# Editing a nanobody against an ArsR/SmtB family regulator

The target is a metalloregulator ArsR/SmtB family transcription factor from Bacteroidota.

Target sequence: MAKKSSGNLAEGRKILRALNHKLRLKLIKYIDKNKGTFVKKMYKDLKLEQSVTSQHLRILREAGIVTTQREGKNIRYFIDYDRVKFIIKRVDDFLD

Starting nanobody, numbered sequentially along the chain: QVQLVESGGGSVQAGGSLRLSCAASGQISRGFTIGWFRQAPGKEREGVAALYRFIGNTYYADSVKGRFTVSLDNAKNTVYLQMNSLKPEDTALYYCAAVNGFGIDALSPRAYDYWGQGTQVTVSA

Structure prediction before any mutation:
């Protein structure tokens, strides 16, 4: 059973807000399709400014939707599939 | 606990179209991925298309990109596979499958927990 503390409710709202943006959904879909990727590939392929991309990735990381791994000078971004699954289940349980 | 019922199969000439339906019932949520798989006689089951309900991510095998489209009717818990420009090599038994969550292997049969019984699609030359 998921925790019901006030911290979990605030975290749930943060995740829902992070998902409520068309560009952030684009980034999530891109990272998922490429099985992890670098910021440069994202903003080049999606025709975005580097700073805009980095700002939205920070929002996704702070919400726990993406994680990072350092690979030399580069940082690879991944979807945290377990976290997304956990939060979506809690949203569904609440609505049902 | 999840039941999947496919429909819409049939026979069609090459170049034609069909729309398959997968009606899902039971303990299914927005966090599920629904996939379409197919198996031709003498071949292994292969992934065709999939859709993750909550975010709307879609996945396609290279052999069907541009011809097949997977879509969702949230109100009916039904996933559709629109198949256009059909070819004889698309002839197969088509299955609907479901799993809670999503990941890298959306087109792998091993990723899925629930399966329908299949609907036959036959494309003649």
């Amino acid at each position: 059973m998921a925790k019901k503390s006030s911290g979990n409710l605030a975290e749930g709202r943060k995740i829902l807000r992070a998902l409520n943006h068309k560009l952030r959904l684009k980034l999530i879909k891109y990272i998922d399709k490429n099985k992890g990727t670098f910021v440069k590939k994202m903003y080049k392929d999606l025709k975005l400014e580097q700073s805009v991309t980095s700002q939205h990735l920070r929002i996704l990381r702070e919400a726990g939707i993406v994680t990072t791994q350092r690979e030399g000078k580069n940082i690879r971004y991944f979807i945290d599939y377990d976290r997304v699954k956990f939060i979506i289940k809690r949203v569904d349980d609440f609505l049902d | 606990q999840v039941q999947l019922v496919e429909s819409g199969g049939g026979s069609v000439q090459a170049g034609g179209s069909l729309r398959l339906s997968c009606a899902a019932s039971g303990q299914i949520s927005r966090g599920f991925t629904i996939g379409w798989f197919r198996q031709a006689p003498g071949k292994e089951r292969e992934g065709v298309a999939a859709l993750y309900r909550f975010i709307g991510n879609t996945y396609y095998a290279d052999s069907v990109k541009g011809r097949f489209t997977v879509s969702l009717d949230n109100a009916k818990n039904t996933v559709y596979l629109q198949m256009n420009s059909l070819k004889p090599e698309d002839t197969a038994l088509y299955y609907c499958a479901a799993v809670n969550g999503f990941g890298i292997d959306a087109l792998s049969p091993r990723a899925y927990d629930y399966w329908g019984q299949g609907t036959q699609v036959t494309v003649s030359a």

Every structure and every effect on binding here comes from a computer model's assessment, and none is measured.

## F54D, N57D and I104E

What happens when three binder residues turn acidic? F54 lies against target L19 and I88, N57 hydrogen-bonds to target D32, and I104 grazes target K35.

Computed binding goes down sharply, and the model cannot place the variant reliably. Charge beside hydrophobic residues, or repulsion from target D32, could be responsible.

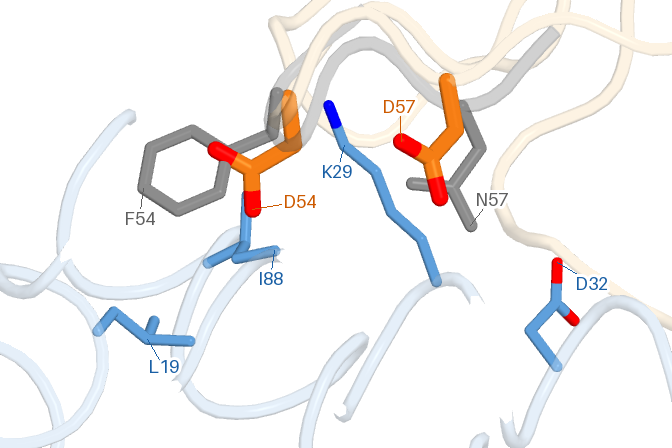
F54D and N57D, overlaid on the earlier pose near target L19, K29, D32 and I88, with old side chains gray, new ones orange and target residues blue. Dashes in these pictures mark polar contacts in a single prediction; the description keeps to bonds found in a majority of the models.

## N100E

In the binder's CDR3 loop, N100 rests against target K85 and makes a backbone hydrogen bond with it. How does glutamate fare?

The variant is superior by the score and becomes the baseline. E100 keeps the packing without the hydrogen bond, and binder F102 gains contact with target V84. An acid may suit the nearby lysine, although no salt bridge appears.

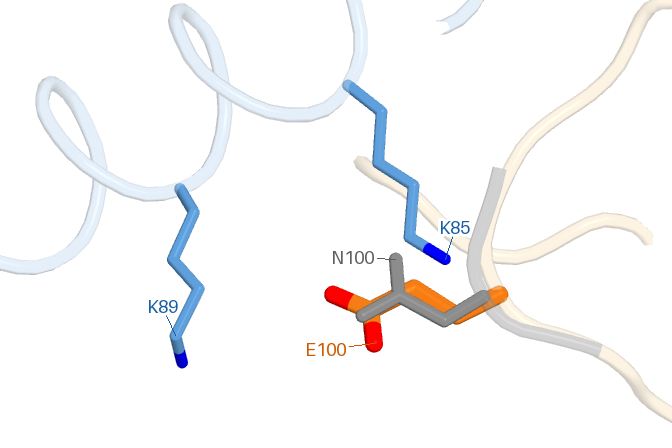
N100E beside target K85 and K89.

## Y52W and F54L

In CDR2, Y52 brushes target V84 and I88, while F54 meets target L19 and I88. What if the first grows and the second shrinks?

The pair is predicted to impair binding severely. With no dependable placement, the contacts cannot show which edit is responsible.

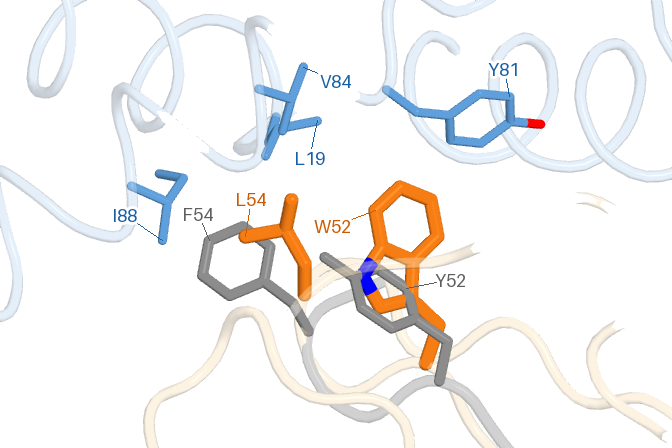
F54L and Y52W near target L19, Y81, V84 and I88.

## S29T and F102I

Binder S29 only skims target D92, whereas F102 sits against target D32, Y81 and V84. Do branched side chains suit these positions?

This variant is far inferior by the score and has no settled binding position. Losing the broad aromatic ring may matter, but that edit is not isolated.

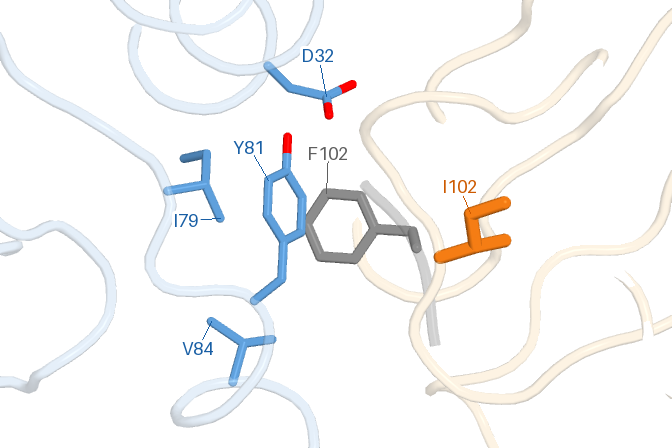
F102I among target D32, I79, Y81 and V84.

## F102V

Can valine alone replace the binder ring that touches target D32, Y81 and V84?

Computed binding goes down. V102 makes no lasting contact, probably because it is too short in this arrangement. New CDR2 contacts with target V84, D32 and K29 do not compensate.

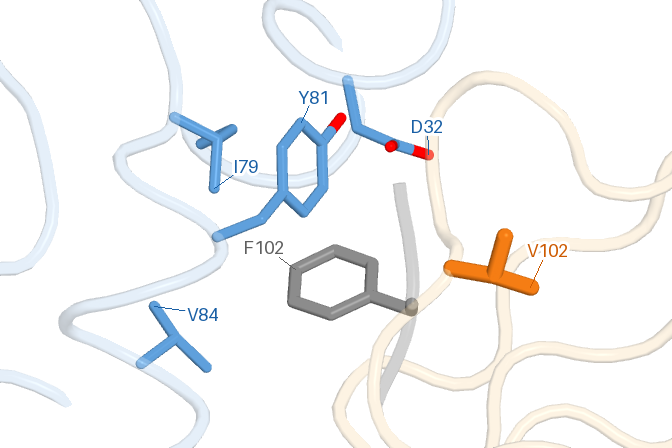
F102V with target D32, I79, Y81 and V84.

## F54V, I55L and N57Y

F54 contacts target L19 and I88, I55 contacts target I28 and K29, and N57 touches target K29 while hydrogen-bonding to D32. How does CDR2 take reshaping at all three?

The edits are predicted to impair binding greatly, leaving the nanobody's placement uncertain. Altered packing or loss of the asparagine's hydrogen bond could contribute.

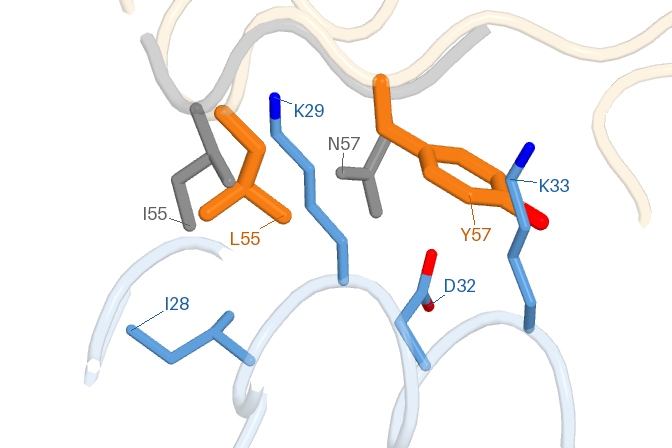
I55L and N57Y, overlaid on the earlier pose beside target I28, K29, D32 and K33.

## I55V

Binder I55 leans on target I28 and K29. What does removing one carbon do?

Computed binding falls steeply, and no reliable complex emerges. This baseline may depend on that small piece of packing, though the contacts cannot confirm it.

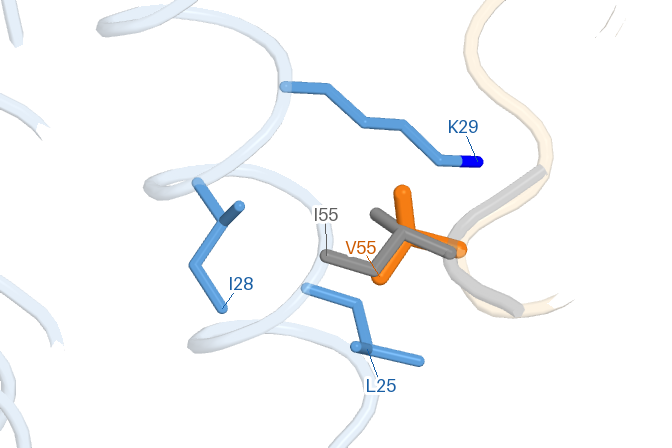
I55V near target L25, I28 and K29.

## E100N and G101T

E100 presses against target K85, which G101 only brushes. What comes of restoring asparagine and giving its neighbor a side chain?

The result is inferior by the score. T101 hydrogen-bonds to target K85, but N100 has no stable contact, and binder F102 trades target D32 for K85. Losing the acid near this lysine is one plausible cost.

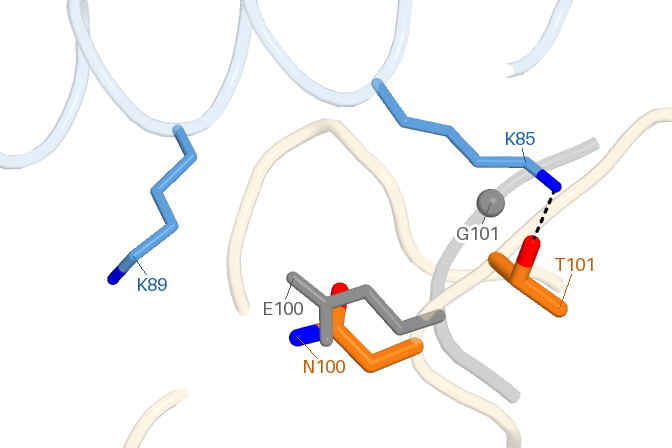
E100N and G101T beside target K85 and K89.

## F54I, Y59L, F102I and G103A

Binder F54 rests on target L19 and I88, and Y59 hydrogen-bonds to target D32. In CDR3, F102 contacts target D32, Y81 and V84, while G103 skims target D32 and Y81. What if all three rings become aliphatic and the glycine gains a methyl group?

Computed binding goes down by a wide margin, and the model settles on no trustworthy arrangement. Leucine cannot make the tyrosine's side-chain hydrogen bond, and the lost ring surface may add to the cost, but the four edits cannot be separated.

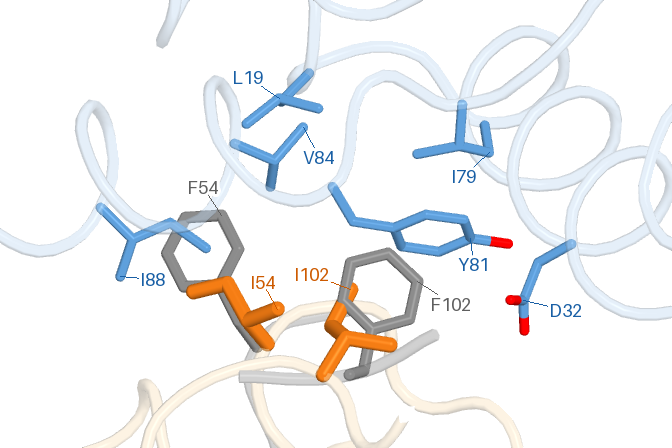
F102I and F54I, overlaid on the earlier pose near target L19, D32, I79, Y81, V84 and I88.

## F32L, Y52W and I55V

Binder F32 has no regular target contact, Y52 grazes target V84 and I88, and I55 meets target I28 and K29. How do these edits behave together?

Computed binding goes up, and all three enter the baseline. W52 lies against target D32, Y81 and V84, while V55 keeps the isoleucine's partners. Binder S29 and R30 gain hydrogen bonds to target D92, although binder E100 and F102 lose some packing.

The larger ring may supply useful surface. Yet Y52W and I55V each appear earlier in a far inferior variant, so their effects seem to depend on the surrounding sequence.

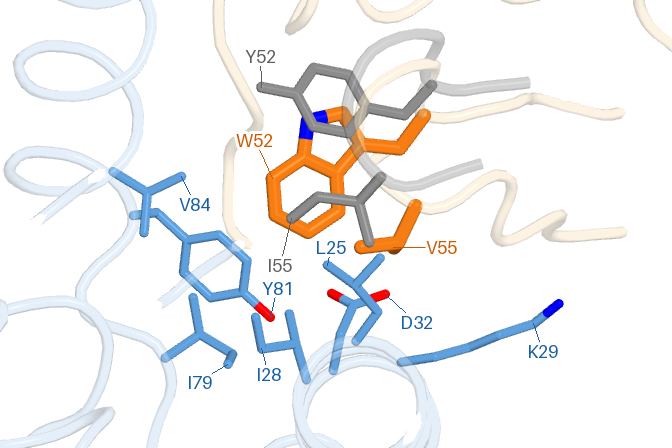
I55V and Y52W among target L25, I28, K29, D32, I79, Y81 and V84.

## S29G, W52F, T58S and F102R

S29 hydrogen-bonds to target D92, and T58 makes a backbone hydrogen bond with target K33. W52 covers target D32, Y81 and V84, and F102 also touches Y81. What follows from three smaller residues and an arginine?

The combination is predicted to impair binding. R102 keeps target Y81 and forms a salt bridge with D32, and S58 retains the backbone bond. However, G29 loses its hydrogen bond and F52 holds only target Y81, losses that may outweigh the new charge pair.

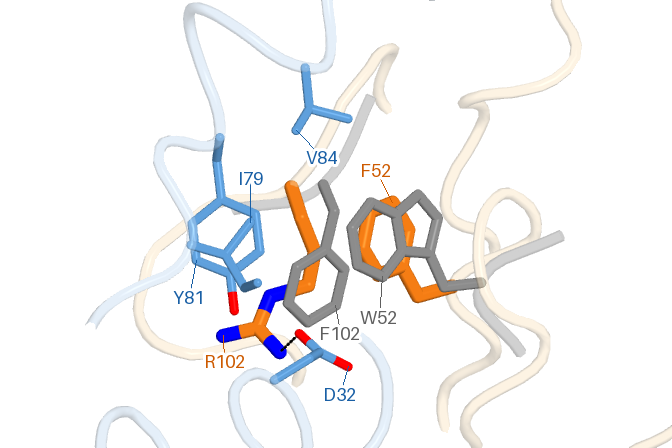
W52F and F102R near target D32, I79, Y81 and V84.

## D105G

Binder D105 makes no persistent contact with the target. Does glycine there make a difference?

Computed binding drops a long way. G105 has no steady partner either, so direct contacts offer no explanation. Glycine might loosen CDR3.

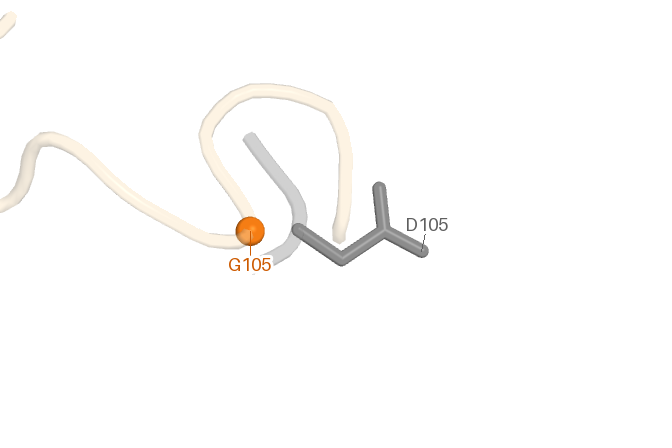
D105G, with no target residue close enough to draw.

## G31S and Y59N

G31 lightly touches target I88, and Y59 hydrogen-bonds to target D32. Do small polar residues fit at both binder positions?

By the score, the variant is far inferior, and its placement is unresolved. Asparagine may fall short of target D32, or serine may crowd CDR1.

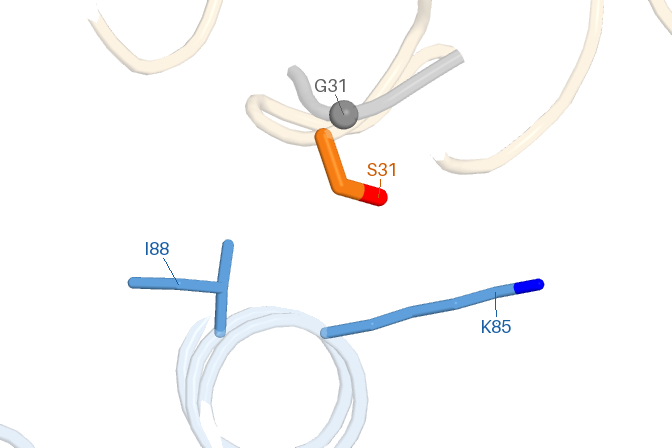
G31S near target K85 and I88.

## F54L

Binder F54 now nestles among target L19, I28, V84 and I88. How does leucine compare?

Computed binding is essentially unchanged, so the baseline stays. L54 meets target L25 and I88. Binder S29 and R30 lose their bonds to target D92, while R30 gains a hydrogen bond to the backbone of target L19, and binder W52 and N57 add contacts. Gains and losses appear to cancel.

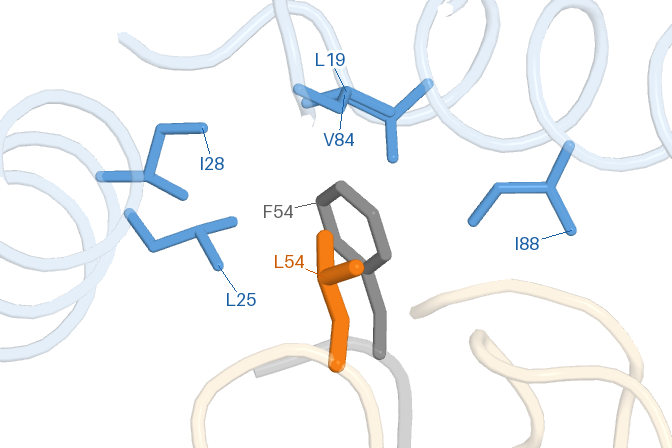
F54L among target L19, L25, I28, V84 and I88.

## R53K, F54L, F102V and R110E

F54 touches target L19, I28, V84 and I88, F102 touches target Y81, and neither arginine has a steady target partner. What if all four change?

The set is predicted to improve binding and is carried forward. L54 again meets target L25 and I88, and binder R30 leaves target D92 for L19 and I88. V102 only grazes target Y81, while K53 and E110 make no lasting contact.

Alone, F54L is neutral and F102V is inferior on an earlier baseline. The contacts do not single out a cause for the gain.

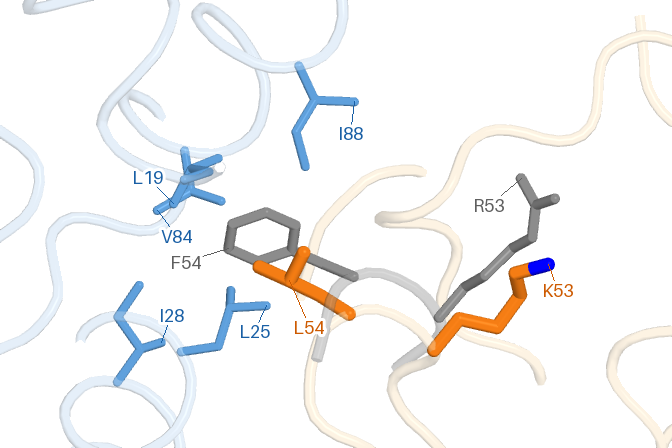
F54L and R53K with target L19, L25, I28, V84 and I88.

## I104P and A106V

Neither I104 nor A106 in CDR3 consistently touches the target. What do proline and valine do here?

The variant is superior by the score and becomes the baseline. The new residues also lack steady target contacts, so any explanation is indirect: they may restrict the loop to a useful shape.

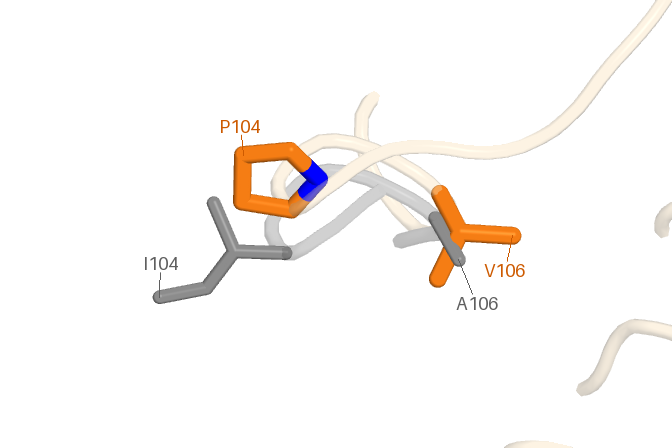
I104P and A106V, with no target residue near enough to show.

## V55I, N57M and Y59D

V55 contacts target L25, I28 and K29, N57 hydrogen-bonds to target K29 and D32, and Y59 also bonds to D32. How does this group respond to replacement?

Computed binding goes down heavily, and the nanobody shifts. I55 meets target L19 and L25, M57 lies against target K29 and D32, and D59 forms a salt bridge with target K35. The lost hydrogen bonds around target K29 and D32 are a likely cost.

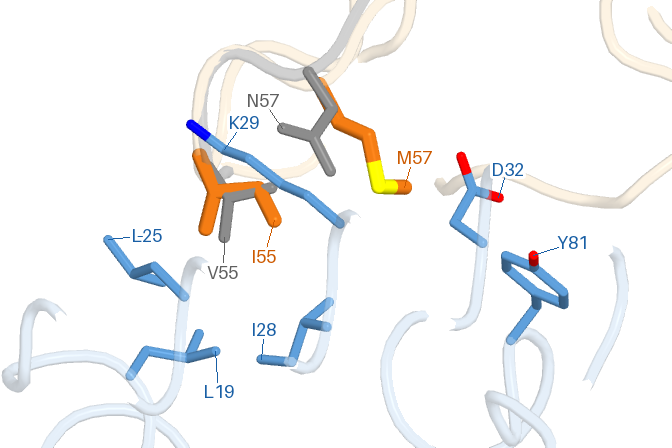
V55I and N57M near target L19, L25, I28, K29, D32 and Y81, with the old binder overlaid on the new pose.

## N57D

Binder N57 hydrogen-bonds to target D32 and to both the backbone and side chain of target K29. Can similarly shaped aspartate take its place?

The edit is predicted to impair binding severely, and the model finds no convincing placement. Aspartate lacks the amide's hydrogen-bond donor and probably repels target D32.

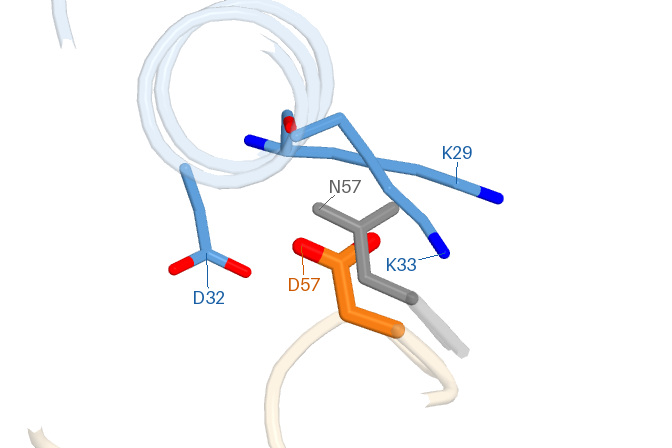
N57D beside target K29, D32 and K33.

## The final design

The best design carries F32L, Y52W, R53K, F54L, I55V, N100E, F102V, I104P, A106V and R110E. It is far superior to the start by the score, and its interface is predicted with confidence.

Final sequence: QVQLVESGGGSVQAGGSLRLSCAASGQISRGLTIGWFRQAPGKEREGVAALWKLVGNTYYADSVKGRFTVSLDNAKNTVYLQMNSLKPEDTALYYCAAVEGVGPDVLSPEAYDYWGQGTQVTVSA

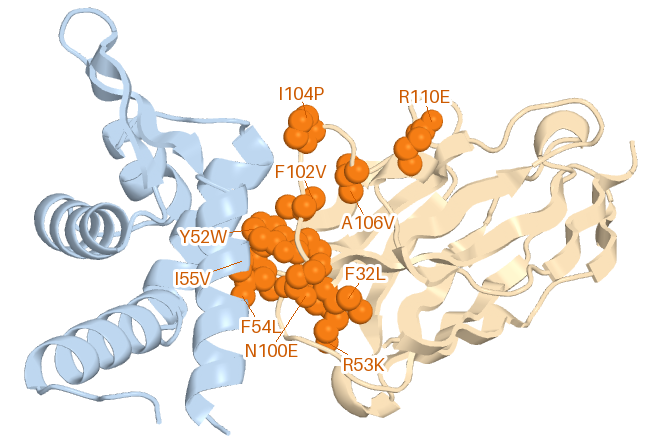
The final complex, with the target pale blue, the binder pale orange and side chains that differ from the start as orange spheres.

## What this target wants from a binder

The predictions favor hydrogen-bond donors facing target D32. Binder N57 and Y59 supply them, and N57 also bonds to target K29.

Around them, the favored design offers hydrophobic surface: a large ring, W52, against target I28, D32 and Y81, and aliphatic L54 and V55 across target L25, I28, K29 and I88. Binder R30 hydrogen-bonds to target L19 and N20, acidic E100 lies against target K85, and V102 touches target Y81.

The predictions argue most directly against an acid at binder position 57 and glycine at 105. Every variant replacing Y59 also fares poorly, though always alongside other edits. Side-chain sizes at 52, 54, 55 and 102 are best judged together, since an edit that lowers computed binding in one setting can belong to a superior combination in another.